# Antibody substitutions against a bacterial DUF1801 domain-containing protein

Target sequence: MQRKLDSPEAYRKAVPEHQKELFEKVRAAIFEAVPEIEEINEFGMLGYPGLANLAAQKHHVSLYVLPEILAKHKDRFPGTSCGKSCLRFKKADQADSEKLVKLLKEVRKTRLARE

Starting antibody Fv, numbered sequentially along each chain: VH: QVQLPESGPRLVKPSETLSLTCSVSGESLTDEYYLLTWIRQHPGKGLEWIGNIETSGNTYYSPSLKTRLTISIDTSKNQFYLRLNSATAADTAVYYCARSGLIESPDFDLALAMDVWGQGTTVTVSS VL: DIVMTQSPLSLPVTPGEPASISCRSSQSVRELFGMTLFDWYLQKPGQSPQLLIYLTSNRFSGVPDRFSGSGSGTYFTLKISRVEAEDVGVYYCMQLSERQTTFGQGTKVEIK

Predicted starting complex, target first:
Amino acid sequence: MQRKLDSPEAYRKAVPEHQKELFEKVRAAIFEAVPEIEEINEFGMLGYPGLANLAAQKHHVSLYVLPEILAKHKDRFPGTSCGKSCLRFKKADQADSEKLVKLLKEVRKTRLARE
Amino acid sequence: QVQLPESGPRLVKPSETLSLTCSVSGESLTDEYYLLTWIRQHPGKGLEWIGNIETSGNTYYSPSLKTRLTISIDTSKNQFYLRLNSATAADTAVYYCARSGLIESPDFDLALAMDVWGQGTTVTVSS
Amino acid sequence: DIVMTQSPLSLPVTPGEPASISCRSSQSVRELFGMTLFDWYLQKPGQSPQLLIYLTSNRFSGVPDRFSGSGSGTYFTLKISRVEAEDVGVYYCMQLSERQTTFGQGTKVEIK
Repeated sequence: MQRKLDSPEAYRKAVPEHQKELFEKVRAAIFEAVPEIEEINEFGMLGYPGLANLAAQKHHVSLYVLPEILAKHKDRFPGTSCGKSCLRFKKADQADSEKLVKLLKEVRKTRLARE
Repeated sequence: QVQLPESGPRLVKPSETLSLTCSVSGESLTDEYYLLTWIRQHPGKGLEWIGNIETSGNTYYSPSLKTRLTISIDTSKNQFYLRLNSATAADTAVYYCARSGLIESPDFDLALAMDVWGQGTTVTVSS
Repeated sequence: DIVMTQSPLSLPVTPGEPASISCRSSQSVRELFGMTLFDWYLQKPGQSPQLLIYLTSNRFSGVPDRFSGSGSGTYFTLKISRVEAEDVGVYYCMQLSERQTTFGQGTKVEIK
């Protein structure tokens, strides 16, 4: 029998204490940007279909978003590491809520235009 | 540098359980998210996905095999396993393990492509 | 279930010429953060499969730039701009979803 060991609630409870403030701050920006967004587990992360993925990694919190939108916004998050599809935050003050909401709303708008 | 040797009996009698081990060397399964996959290839045929396991323990099985199939992991031993019950001659194949992990790139936090494969082990199911 | 259908199944080539392989899925392939979970693998004669292209269009480390991938939704293409003798083998497309991984049937590329 296949075991299922995860839910969004279980994932959030498993986030290390030292990352919880940062993790929940980024998660809150996701729901502020798109209040009706579905939250799921997928690929060892929290998933927000058509919008983003969020993960508590060993040394940082990663937010995954559409690469072309990220490229427009990456300079608004000083001190963060930035890949093609993710922002990597180590501290809560790096994750400016207003800038995250703006980025996420643009991702949503772009994704909806393509549907 | 990362290697995934497959091991286990190469001859299995019909109705018995086919059991294989994939041993991971060159990295630790306890530190990172990985997706670990079993694939087989029948003689002269293409690749067939058997199933995966995440390092968290979640499993995903091929619908055609799921009633006979168990995939498990022991991160402390750096190994994951394939058990296929009630073997038949149709299970004769080369069996591969593979892992999806970090690909060296700016996007290395999400690397679900199978970038490391084992050398494969041939299992024959015959009386 | 998602079925991946490759075309052609056999592709004889002359070295130096371009080659193209297509893969069609029965359903739209899973997409994360605008990236489509679709890969190409090559199995050279007598070897294990190896990754060529991940996330539709990204060349894996060490893969020559004569290989390129493209596509979205249900239709994907691997192109080799100028085939070399070392490119012979069987090419597989693959999709990943949270429920299953599916390979195409393979395209055998060989020197004619």

All structures and outcomes here are model predictions, plausible but untested by experiment.

## CDR-H2 and the neighbouring loops

The first step pairs heavy Y61L with light E31D, and predicted affinity stays about the same. Heavy position 61 makes no steady contact with either side chain. Light Glu31 forms a salt bridge with target Arg111, which the shorter aspartate lacks. The pose shifts, trading other salt bridges for packing, and the starting design remains the template.

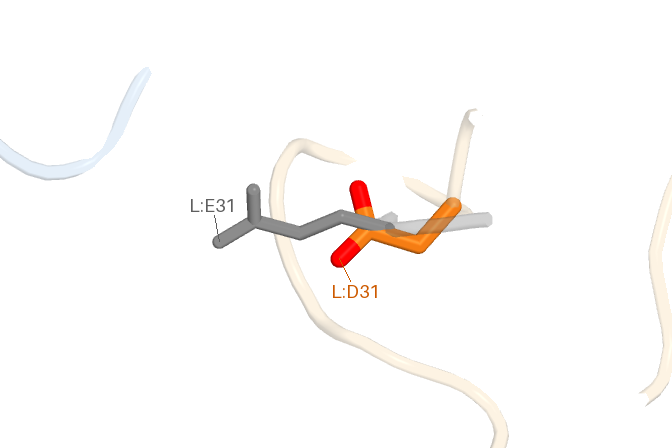
Light E31D, with the old side chain in gray and the new in orange; target residues, blue in these close-ups, are too distant to appear. These views use one predicted model apiece and draw its polar contacts as dashes; the text goes by what most predictions agree on, which may be fewer bonds.

With heavy N58R, T59H and D109F, the antibody is expected to be a weaker binder, so the template stays. In it, heavy Asn58 hydrogen-bonds to the backbone of target Leu5, and heavy Thr59 has no steady contact. Heavy Asp109 hydrogen-bonds to target Ser62 and pairs with Arg88, which phenylalanine cannot do. Losing these polar groups may matter, but the variant cannot be placed reliably enough to tell.

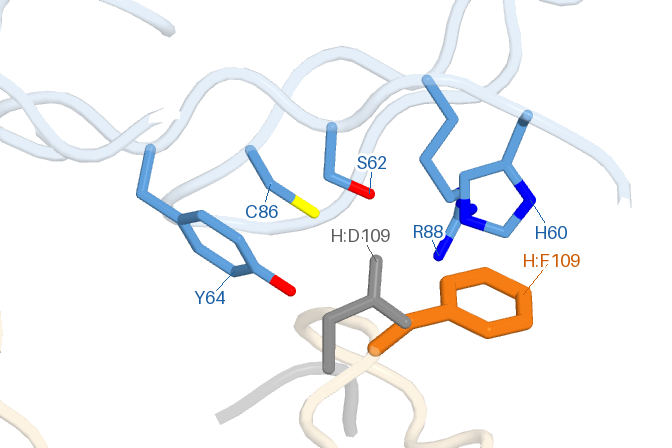
Heavy D109F beside target Ser62, Tyr64 and Arg88.

Heavy Y60I and P106Q together are expected to make little difference and are not kept. Heavy position 60 has no steady contact before or after. Heavy Pro106 only grazes target Gly83, Lys84 and Arg88, so glutamine probably gives up little by losing touch with them.

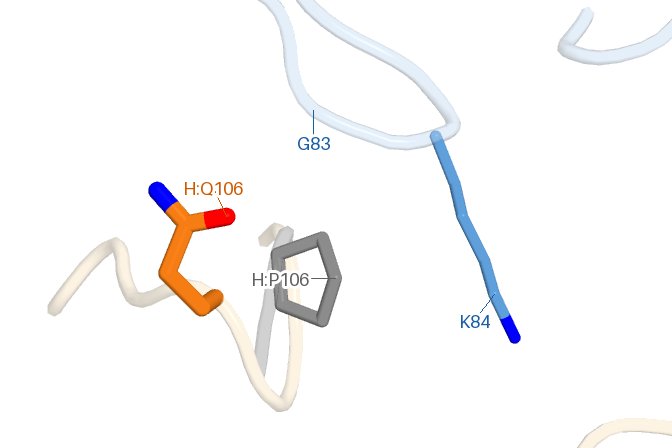
Heavy P106Q near target Gly83 and Lys84.

Combining heavy Y60R and P106R with light F33L again leaves predicted affinity, and the template, unchanged. Heavy Arg60 brushes target Phe43, while heavy Arg106 finds no steady partner. In CDR-L1, light Phe33 packs against target Met45, Asn53 and Tyr64; the smaller but still hydrophobic leucine meets Ala52, Tyr64 and Val65. Heavy Glu104 gains a salt bridge as light Glu31 loses one.

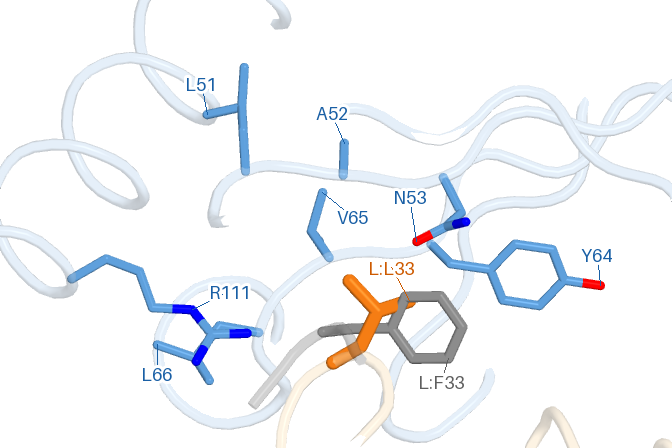
Light F33L among target Ala52, Tyr64 and Val65.

Light F33L with heavy S56N is expected to bind about as well as the template, which stays. Heavy position 56 swaps a glancing contact with target Leu5 for one with Gln2. Light Leu33 packs against target Ala52, Asn53 and Tyr64, suggesting again that leucine can serve here. Heavy Glu104 adds hydrogen bonds to target Ser62 and Tyr64, without a net predicted gain.

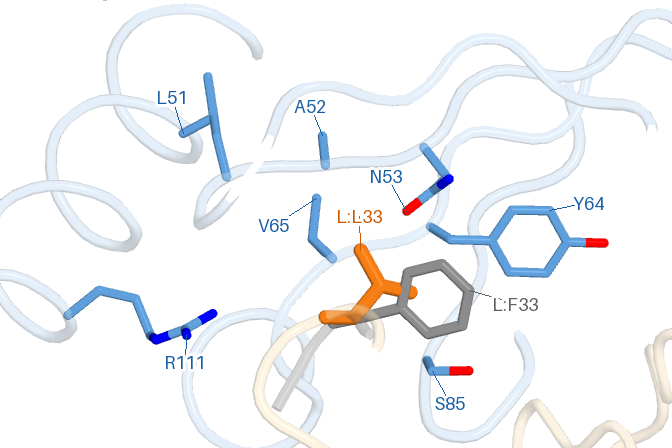
Light F33L beside target Ala52, Asn53 and Tyr64.

Heavy Y61S alone is expected neither to help nor to hurt, and is set aside. Neither tyrosine nor serine steadily touches the target. Heavy Asp109 loses its salt bridge to target Arg88 and light Leu32 gains packing on target Asn53, so that bridge does not seem essential.

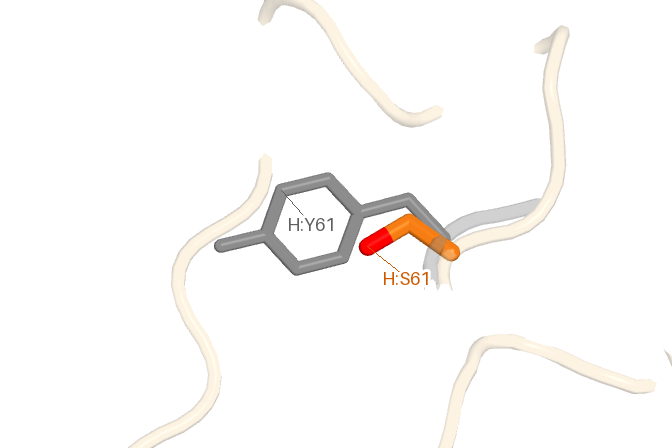
Heavy Y61S, with no target residue close enough to draw.

When heavy S56N is joined by heavy D107G, predicted affinity increases, giving a new template. Heavy Asn56 now packs against target Lys4. Heavy Asp107 only skims target Gly83, Lys84 and Ser85, and glycine makes no steady contact. Glycine may let CDR-H3 settle more easily: heavy Leu102 gains packing on target Met45, and heavy Glu104 bonds to target Ser62 and Tyr64. Those contacts also appear in the earlier S56N step, however, and neither substitution is tested alone.

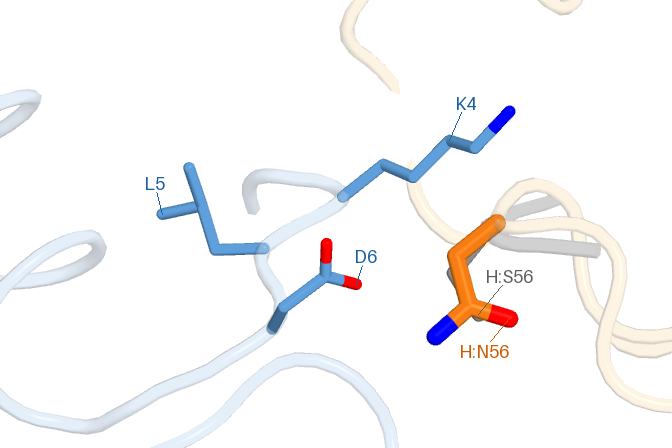
Heavy S56N beside target Lys4, Leu5 and Asp6.

Heavy G57L is expected to help, and joins the template. Glycine has no steady contact here, and leucine just reaches target Gln2. Meanwhile heavy Asn56 loses its packing on target Lys4, and CDR-H3 loses hydrogen bonds to target Ser62 and Ser85. The contacts do not explain this gain.

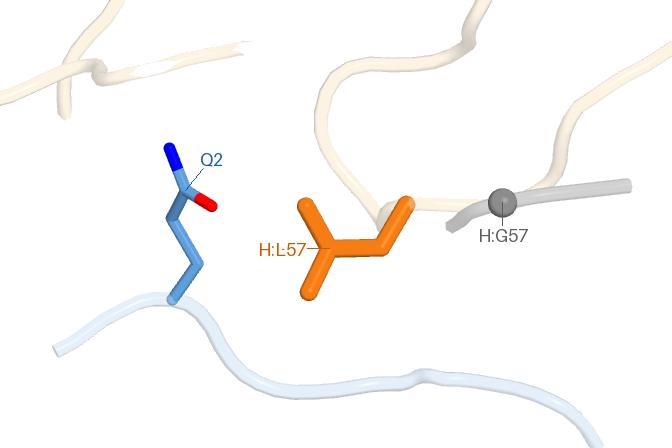
Heavy G57L near target Gln2.

## CDR-H3 and CDR-L1 on the target's strands

Predicted affinity decreases with heavy E104W, which is dropped. Heavy Glu104 hydrogen-bonds to target His60 and forms a salt bridge with Arg88. Tryptophan packs against both but makes neither polar interaction. This single substitution suggests that the site values a carboxylate over bulk.

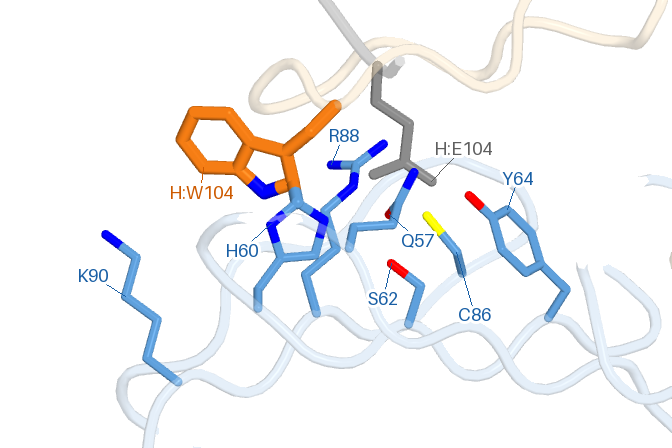
Heavy E104W beside target His60 and Arg88.

Light L32F with G34F is expected to be a much weaker binder, and the template stands. Light Leu32 packs against target Glu42, Phe43, Met45 and Asn53; phenylalanine keeps only Glu42 and Phe43. Light Gly34 lightly touches target Leu66 and Arg111, whereas the new ring presses against both and against Gly50, Leu51 and Val65. The pose shifts and CDR-H3 loses packing on target Met45 and Arg88, perhaps because the bulkier CDR-L1 no longer fits.

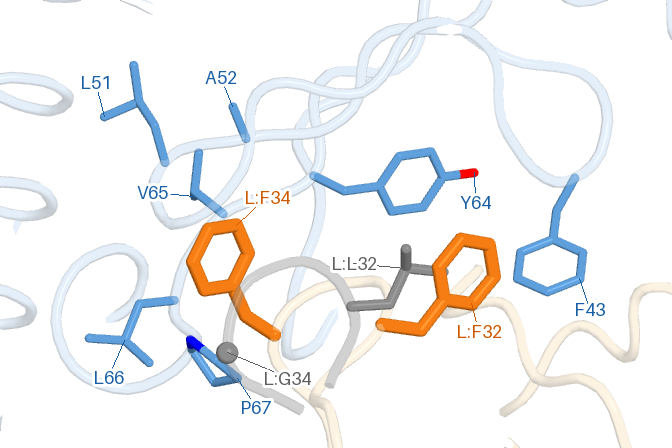
Light L32F and G34F near target Phe43, Leu51, Val65 and Leu66.

Heavy L57T and E104V are expected to hurt greatly and are discarded. Heavy Thr57 loses the faint contact with target Gln2. The antibody takes a different pose, with heavy Val104 against target Tyr64, Val65, Leu66 and Ser85 instead of His60 and Arg88. As with tryptophan, the missing carboxylate is a likely cause, though L57T may contribute.

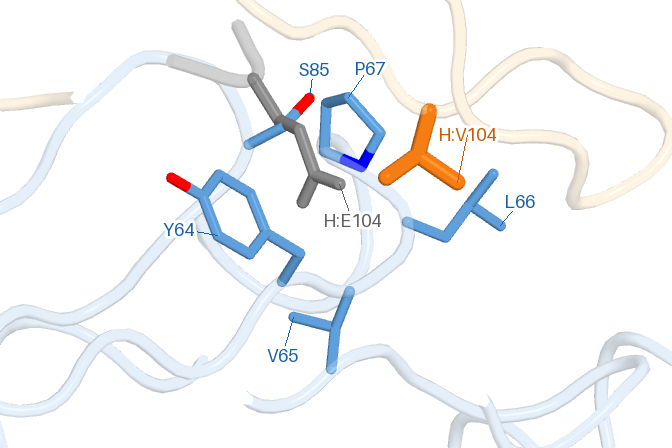
Heavy E104V near target Tyr64, Val65, Leu66 and Ser85.

Predicted affinity decreases sharply with heavy L102W and L110I, so neither is kept. Heavy Leu102 packs against target Met45, and tryptophan extends to Tyr64 as well. Heavy Leu110 packs on that same tyrosine, but isoleucine makes no steady contact. The large indole may crowd its neighbour, or isoleucine's branching near the backbone may suit the site poorly.

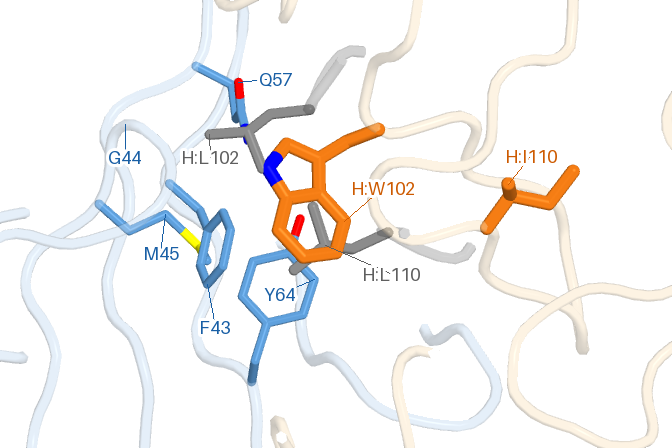
Heavy L102W and L110I near target Met45 and Tyr64.

## The surface around target Phe43 and Tyr64

Heavy Y33W, L102H and L110F give what is expected to be a stronger binder, and it becomes the template. In CDR-H1, heavy Trp33 covers target Phe43 and Gly44, as tyrosine does. Heavy His102 keeps leucine's contact with target Met45, adds packing on Gly44 and Gln57, and hydrogen-bonds to Gln57 and the Phe43 backbone. Heavy Phe110 spans target Met45 and Tyr64, where leucine reaches only Tyr64. A compact polar ring beside a hydrophobic one plausibly suits this mixed surface, although the three substitutions share the credit.

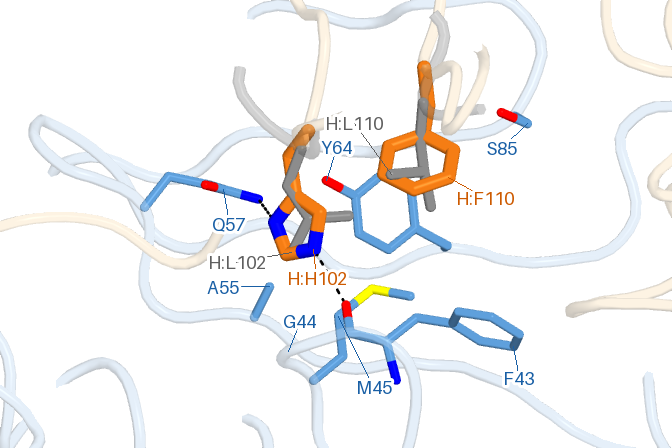
Heavy L102H and L110F among target Phe43, Met45, Gln57 and Tyr64.

Heavy W33Y and N58T with light G34F are expected to hurt badly, and the template is retained. Heavy Tyr33 still covers target Phe43 and Gly44, and heavy position 58 merely trades a slight touch on target Lys4 for one on Leu5. Light Phe34, unlike glycine, packs against target Leu51, Ala52 and Tyr64 through Leu66. The pose shifts, and heavy His102 loses its hold on target Phe43 through Met45. Both G34F variants shift this way, which casts suspicion on the ring without isolating it.

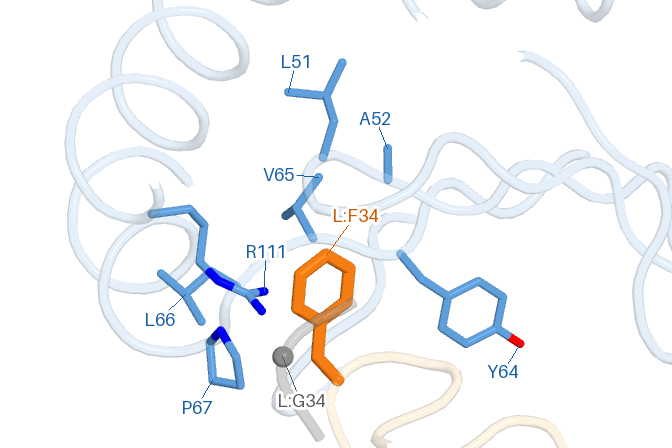
Light G34F against target Leu51, Ala52, Tyr64, Val65 and Leu66.

Light L32F with F33L is expected to be a far weaker binder and is not adopted. Light Phe32 adds target Met45 and Asn53 to leucine's contacts with Glu42 and Phe43. Light Leu33 retains target Ala52, Asn53 and Tyr64, but loses Val65, Ser85 and a backbone hydrogen bond to Leu66. F33L appears tolerated in earlier steps, so either L32F is responsible or this template depends more on light Phe33.

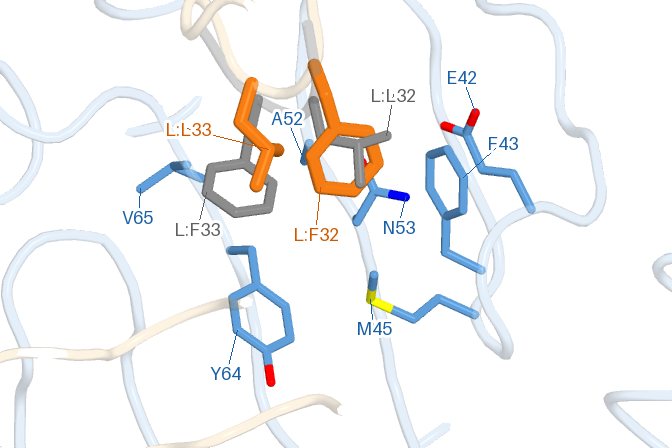
Light L32F and F33L near target Phe43, Met45, Asn53 and Tyr64.

## What the target wants

The best design carries heavy Y33W, S56N, G57L, L102H, D107G and L110F. Its interface is modelled with confidence, and it is expected to be a much stronger binder than the starting antibody.

Its sequence is: VH: QVQLPESGPRLVKPSETLSLTCSVSGESLTDEWYLLTWIRQHPGKGLEWIGNIETNLNTYYSPSLKTRLTISIDTSKNQFYLRLNSATAADTAVYYCARSGHIESPGFDFALAMDVWGQGTTVTVSS VL: DIVMTQSPLSLPVTPGEPASISCRSSQSVRELFGMTLFDWYLQKPGQSPQLLIYLTSNRFSGVPDRFSGSGSGTYFTLKISRVEAEDVGVYYCMQLSERQTTFGQGTKVEIK

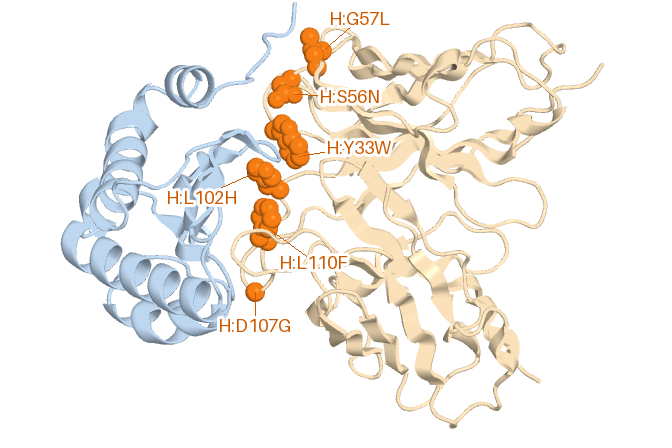
The final complex, with the target pale blue, the antibody pale orange and the substituted side chains as orange spheres.

The predictions favor hydrophobic cover for target Phe43, supplied by heavy Trp33 and Leu112 and light Leu32, Leu37 and Leu96. They also favor aromatic rings against target Tyr64, from heavy Phe110 and light Phe33, with heavy His102 nearby to pack and hydrogen-bond.

The polar contacts call for a carboxylate at heavy 104, facing target His60, Ser62 and Arg88, and probably for heavy Asp109, which bonds to target Lys84 and Ser85. Light Arg30 and Glu31 pair with target Glu42 and Arg111, though these bridges seem less critical. Heavy Asn56, Leu57 and Gly107 accompany predicted gains without firm contacts in the final model, while heavy 60, 61 and 106 appear tolerant.

The predictions argue against hydrophobic replacements for heavy Glu104, the pairing of heavy Trp102 with Ile110, and phenylalanine at light 32 or 34, though those rings appear only in combinations. Extra bulk can add local contacts and still lower predicted affinity.